# Editing a minibinder against GlvR

The target was the HTH-type transcriptional regulator GlvR from *Thomasclavelia ramosa*.

Target sequence: MLINQLDDEIIKNLSQSELYILHYVYDHPDEVIDMSIQELAKAVAFSSATILRFCKKLNFSGFAEFKFALKQQNKEIANLKKPISSMDSITSLYDDID

Starting binder sequence: PPYIEAKTIEEAIEEAVRNPGKPVLLSGQVDSNGNPVSFGVKRKKDKLVILIFRANRGIKVEEIEGDDEELKRRAEEILRRALQ

The predicted pose of the binder on its target:
């Protein structure tokens, strides 16, 4: 999963721009998977080069691989946002690792 | 800028509650074990969405709902607990 690739060095060195990009991706899960790198860059008010460096910092080869990982996370996030009967969904999002 | 930078938990919560729709980012935090933690907090109407970034755990997502005082109280519990 995209977010499970955060390690101590990535977290310690996250810039505010990088945190914002991650927040934007979480907040717009269905839109980002259909964006080009230029469209995302415009939406977050950064350059395409910044988006690419962000992807590489998270150990993806580029934006296409990042989007593929995001599609997998969107399935897990959709399960998290189900009605109240799904209150254990956060735990299930990370069950594969525990 | 499309986001607000915060330097403390109290600032992050106050800014998020006061500025619906605008994410507040709090980086550079360290828990009691020395592990790095970063936060994103954003208000949508009566909800507050909290992202907690931790190594080897991905992003933990908390969503809470309430009036201003309930959001502030519960958000403070969540963020401080993440640093314990």
């Amino acid at each position: 999963m995209l977010i499970n690739q955060l390690d101590d060095e990535i977290i310690k060195n996250l810039s505010q721009s990088e945190l914002y990009i991650l927040h934007y991706v979480y907040d717009h899960p269905d839109e980002v998977i259909d964006m080009s790198i230029q469209e995302l860059a415009k939406a977050v008010a950064f350059s395409s080069a910044t988006i690419l460096r962000f992807c590489k910092k998270l150990n993806f080869s580029g934006f296409a691989e990042f989007k593929f990982a995001l599609k997998q996370q969107n399935k897990e996030i959709a399960n998290l946002k189900k009605p109240i009967s799904s209150m254990d969904s956060i735990t299930s999002l990370y069950d594969d690792i525990d | 800028p499309p986001y607000i930078e915060a330097k403390t938990i109290e600032e992050a919560i106050e800014e998020a509650v006061r500025n619906p729709g605008k994410p507040v980012l709090l980086s550079g935090q360290v828990d009691s074990n020395g592990n790095p933690v970063s936060f994103g907090v954003k208000r949508k109407k009566d909800k507050l969405v909290i992202l907690i970034f931790r190594a080897n755990r991905g992003i933990k997502v908390e969503e809470i709902e309430g009036d201003d005082e309930e959001l502030k109280r519960r958000a403070e519990e969540i963020l401080r607990r993440a640093l314990q």

All structures and binding effects described here, however plausible, were computed rather than measured.

## 1. F53L

The first edit shrank F53, on the binder's fifth strand, to leucine. The starting design could not be placed reliably on the target, so its contacts were unknown. The variant was predicted to bind worse and was dropped. Its placement was also uncertain, leaving no structural explanation.

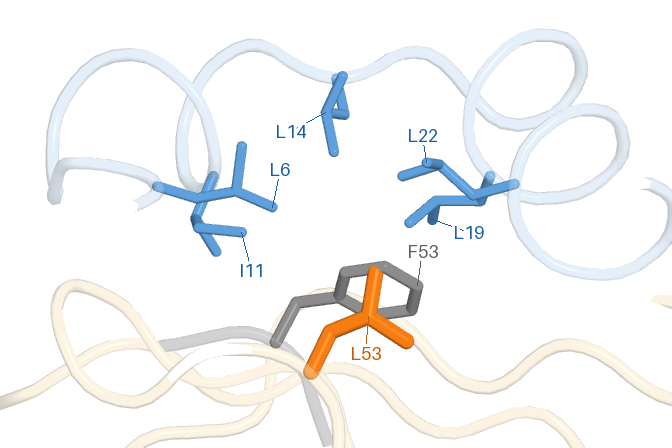
F53L, with the old side chain in gray, the new one in orange, and target L6, I11, L14, L19 and L22 in blue. Here and below, any dashes link polar atoms that lie close in one sampled model; some don't hold up in repeat predictions, and the text doesn't count them.

## 2. P36S and E62K

These edits changed the binder's fourth and sixth strands, where contacts were still unknown. Together they were predicted to stabilize the complex, and the variant became the current lead. S36 hydrogen-bonded to target D8 through both backbone and side chain and lay against I11 and K12, while K62 only grazed target T91. Serine has a backbone NH and a hydroxyl that proline lacks, although this comparison could not separate the edits.

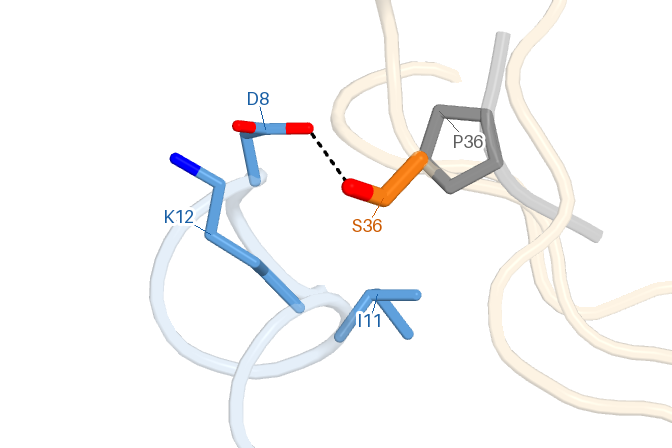
P36S beside target D8, I11 and K12.

## 3. I59V

Binder loop residue I59 rested against target N4 and Y26 and shared a backbone hydrogen bond with N4. Valine left predicted binding about unchanged, so isoleucine stayed. The binder shifted, and V59 kept Y26 but lost N4, suggesting that the N4 contacts were dispensable here.

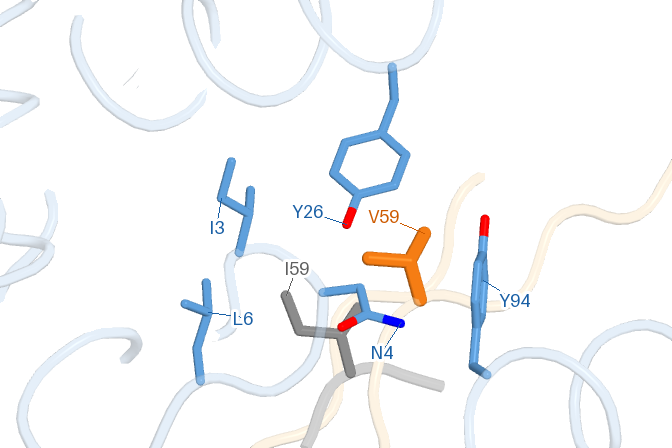
I59V among target I3, N4, L6, Y26 and Y94.

## 4. K62F

Binder K62 had only brushed target T91. With phenylalanine there, the design was predicted to bind more tightly and became the current lead. F62 settled against target L93 and I97, nonpolar residues that probably suited an aromatic ring better than a charged side chain.

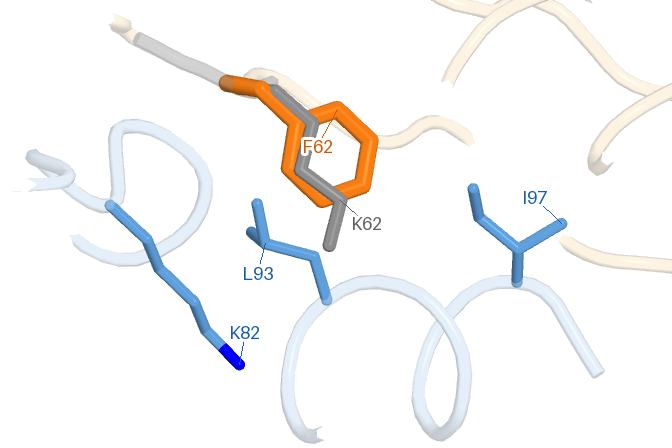
K62F near target K82, L93 and I97, with the old binder overlaid on the new pose.

## 5. L25E

L25, on the binder's second strand, lay against target L19 and Y20. Glutamate was predicted to destabilize the complex and was not kept. E25 retained both contacts and added a hydrogen bond to target H23, but the cost of partly burying a charge likely outweighed that gain.

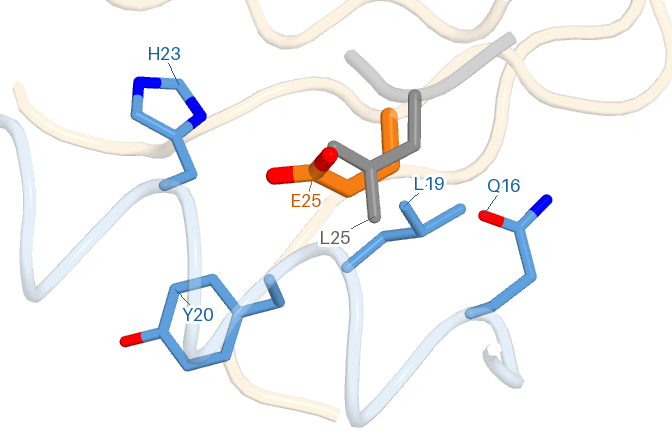
L25E facing target Q16, L19, Y20 and H23.

## 6. V37N

Binder V37 made only glancing contact with target I11. The asparagine variant was predicted to bind more weakly, and valine remained. N37 found no lasting partner, while neighbouring S36 lost its side-chain hydrogen bond to target D8 and its contact with I11. Valine favors strands and may have held its neighbour in position.

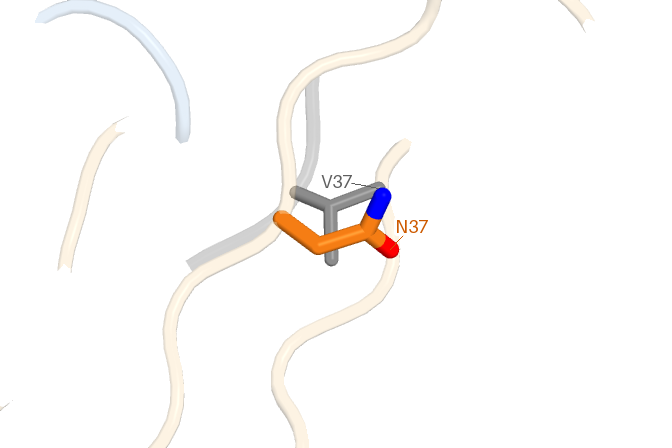
V37N, with no target residue close enough to be drawn.

## 7. Y3V

Binder loop residue Y3 leaned on target Q16 and Y20. With valine, the design was predicted to bind far worse and was discarded. It no longer had a dependable placement, perhaps because a short, branched side chain could not cover the surface reached by the ring.

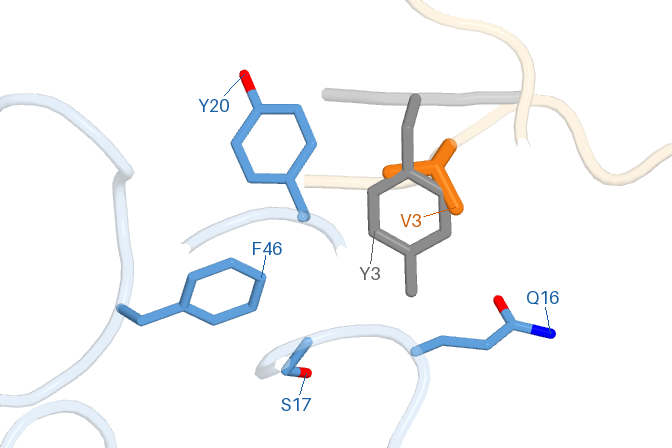
Y3V beside target Q16, S17, Y20 and F46.

## 8. K42R

K42, on the binder's fourth strand, touched target H23 and formed a salt bridge with D27. Arginine was predicted to stabilize the complex and entered the current lead. R42 kept the bridge but left H23, which binder L25 now contacted, while binder F53 traded target L19 for Y26. The benefit may have come from this surrounding rearrangement, since the charge was unchanged.

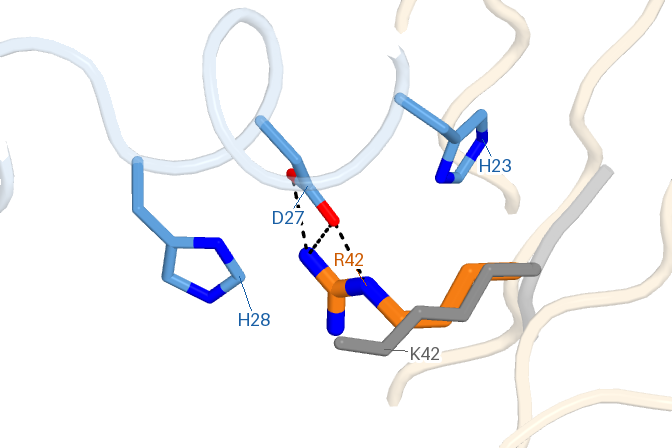
K42R near target H23, D27 and H28.

## 9. L25A and R81L

Binder L25 contacted target Y20 and H23, while R81, on the binder's second helix, met target Y94. The pair was predicted to destabilize the complex greatly, and neither edit was kept. No reliable binding arrangement remained. Losing leucine's bulk was a plausible cause, but R81L could also have been responsible.

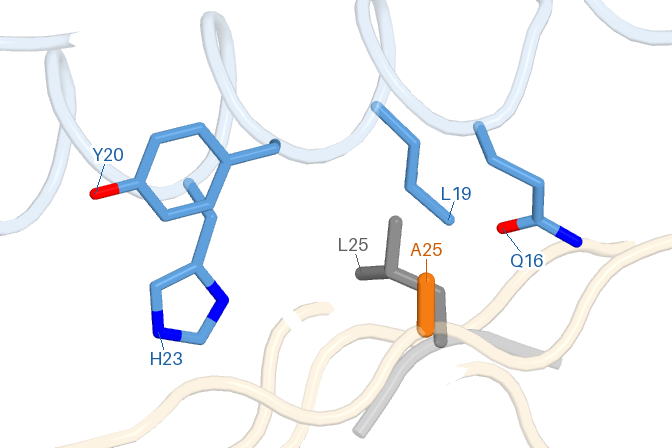
L25A opposite target Q16, L19, Y20 and H23.

## 10. G58P

G58, in a binder loop, skimmed target N4. The proline variant was predicted to bind about equally well, so the current lead stood. P58 lightly touched target N4 and Q5. Nearby binder residues gained backbone hydrogen bonds to both, but binder V61 lost one to target L80, possibly cancelling the benefit.

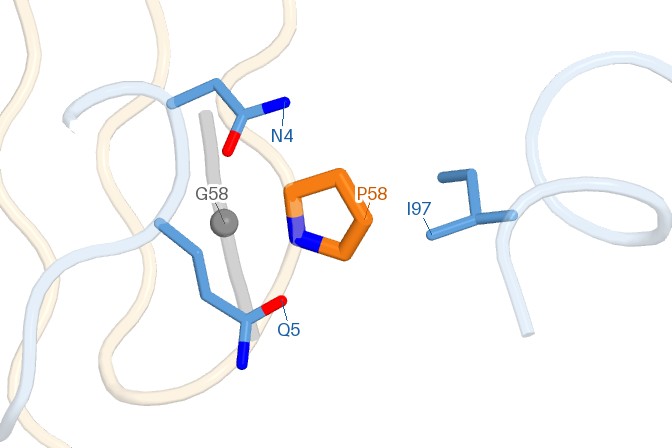
G58P beside target N4, Q5 and I97.

## 11. G40T and N56K

Binder G40 scarcely reached target H23, and binder N56 paired backbones with target L6. This variant was predicted to bind worse and was set aside. T40 contacted target L19 and hydrogen-bonded to H23, while K56 preserved the backbone pairing. Binder L25 and F53 both lost H23, hinting at crowding by threonine, though neither edit was tested alone.

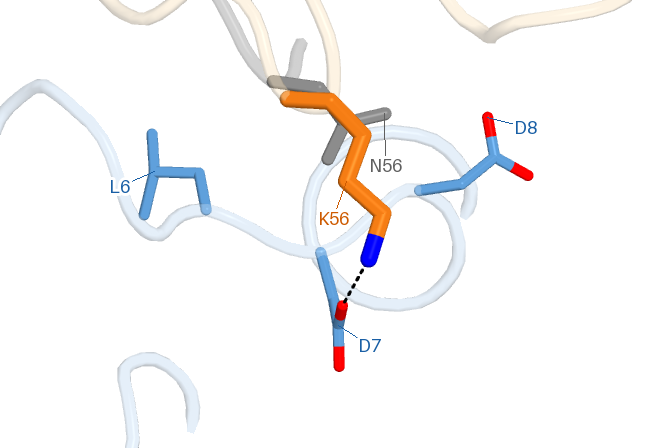
N56K alongside target L6, D7 and D8.

## 12. E63D

E63, on the binder's sixth strand, formed backbone hydrogen bonds with target K82 and I84. Shortening it to aspartate was predicted to destabilize the complex, so glutamate stayed. D63 kept only the I84 pairing. Aspartate carries the same charge but is less suited to strands, which may have loosened this edge.

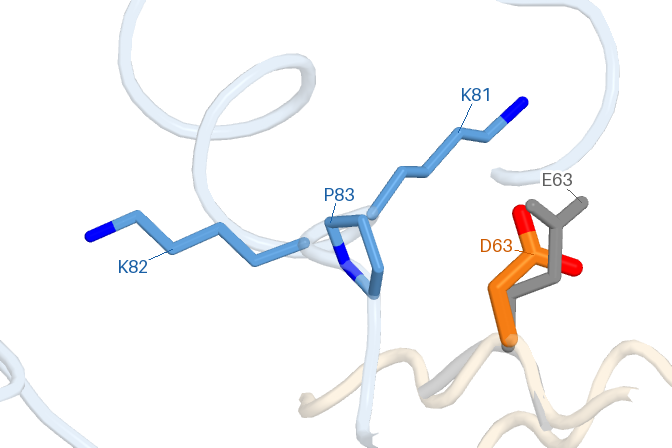
E63D next to target K81, K82 and P83.

## 13. P2M and S36F

Binder P2 sat against target Y20 and F46, while S36 hydrogen-bonded to target D8 and touched I11. The variant was predicted to bind much more weakly and was dropped. M2 kept target Y20 but exchanged F46 for V44 and A45. F36 lay across target D8, I11 and K12, keeping the backbone hydrogen bond but losing the side-chain one. Either loss could have mattered.

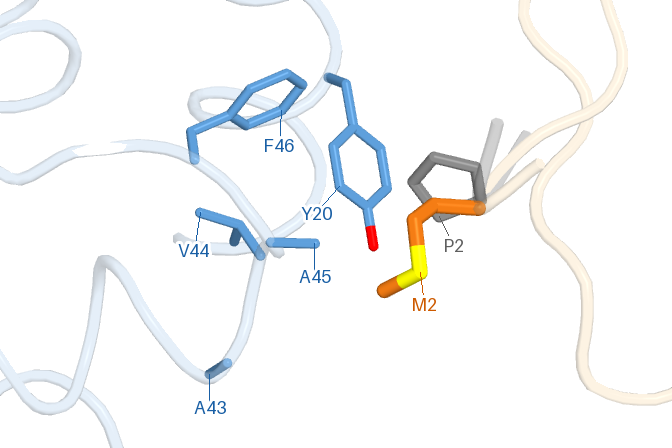
P2M among target Y20, A43, V44, A45 and F46.

## 14. V30R and G58P

V30, on the binder's third strand, had no consistent target partner, and G58 just reached target N4. The combination was predicted to bind better and became the current lead. R30 lay near target K12, a like charge, P58 grazed target N4 and Q5, and binder I59 gained a backbone hydrogen bond to N4. Because G58P alone had made little difference, V30R probably contributed, alone or with proline, although its contacts here did not explain how.

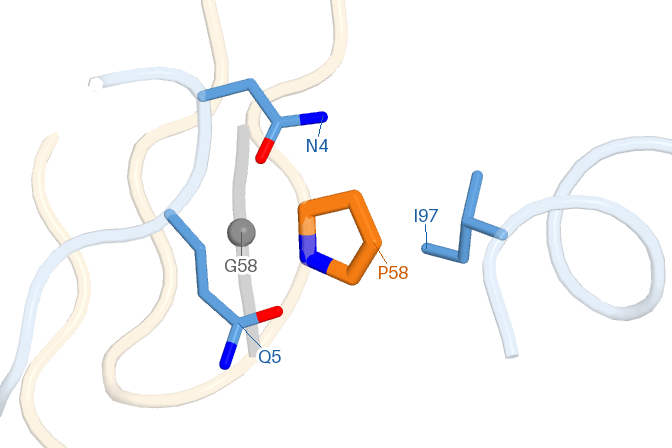
G58P with target N4, Q5 and I97.

## 15. R57S and P58S

Both binder loop residues lightly touched target N4 and Q5, and R57 also brushed target L6 and D98. Two serines were predicted to destabilize the complex and were not carried forward. S58 gained a hydrogen bond to target D98, but binder I59 lost target L6. A more flexible loop may have cost more than the new bond supplied.

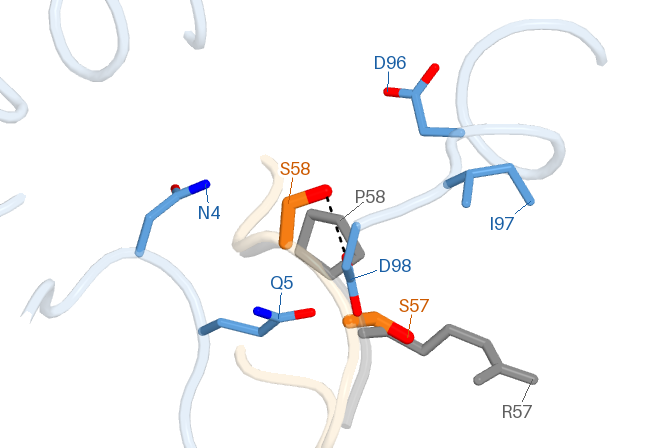
R57S and P58S near target N4, Q5 and D98.

## 16. S36P

This edit restored the starting proline where binder S36 hydrogen-bonded to target D8 and contacted I11. The reversion was predicted to bind more weakly, so serine stayed. P36 touched target D8, I11 and K12 without hydrogen bonding. This single edit supported the idea that serine's bonds to D8 mattered more than contact alone.

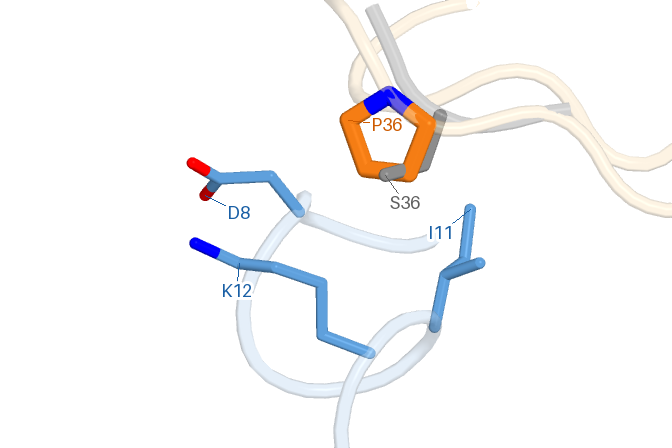
S36P against target D8, I11 and K12.

## 17. R42E

This edit reversed the charge of binder R42, which formed a salt bridge with target D27. The variant was predicted to bind more tightly and became the current lead. E42 sat near the similarly negative D27, but binder K44 took over the bridge. That replacement may have offset the repulsion, though it did not fully explain the improvement.

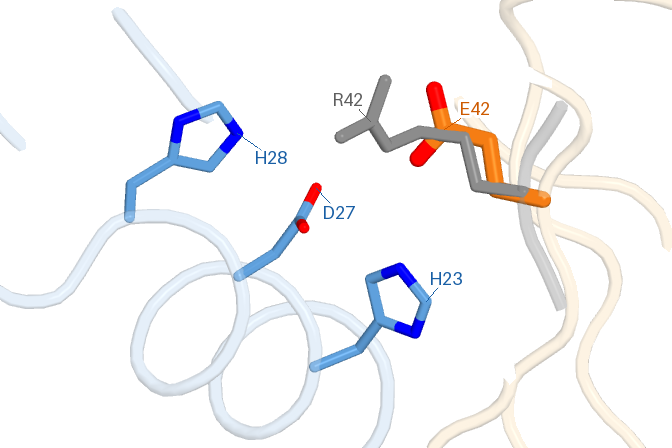
R42E near target H23, D27 and H28.

## The final design

The best design carried V30R, P36S, K42E (by way of arginine), G58P and E62F (by way of lysine). It was predicted to bind far better than the start, with a confidently modelled interface.

Final binder sequence: PPYIEAKTIEEAIEEAVRNPGKPVLLSGQRDSNGNSVSFGVERKKDKLVILIFRANRPIKVFEIEGDDEELKRRAEEILRRALQ

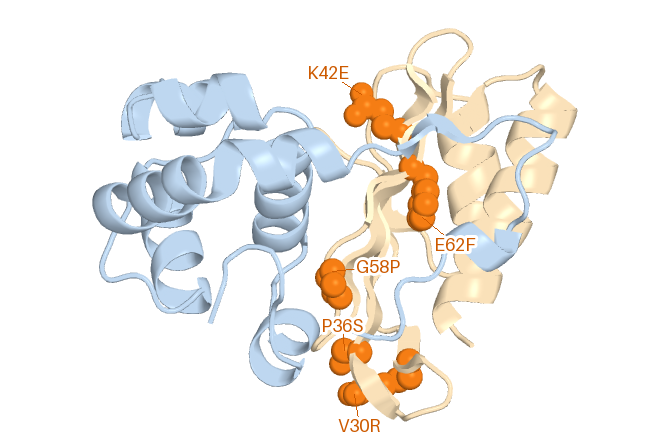
The final complex, with the target in pale blue, the binder in pale orange and side chains that differ from the start as orange spheres.

## What GlvR wants from a binder

The predictions favored nonpolar and aromatic side chains along the target helix from Q16 to Y26. Binder P2 and Y3 covered target Y20 and nearby F46, L25 met target L19 and Y20, and F53 met target L19, L22 and Y26.

Acidic target residues took polar partners. Target D8 paired with binder S36 and, in the final model, R30, while target D27 paired with binder K44. Binder position 42 did not need a positive charge.

On the binder's sixth strand, the predictions favored phenylalanine over lysine at 62, where the ring finally rested against target K82 and I84. They also favored glutamate at 63, whose backbone paired with those same residues.

The predictions argued against shrinking binder Y3 or F53, or placing glutamate at 25, proline at 36, asparagine at 37 or aspartate at 63. An extra hydrogen bond did not by itself ensure tighter predicted binding, as several variants gained one and still fared worse.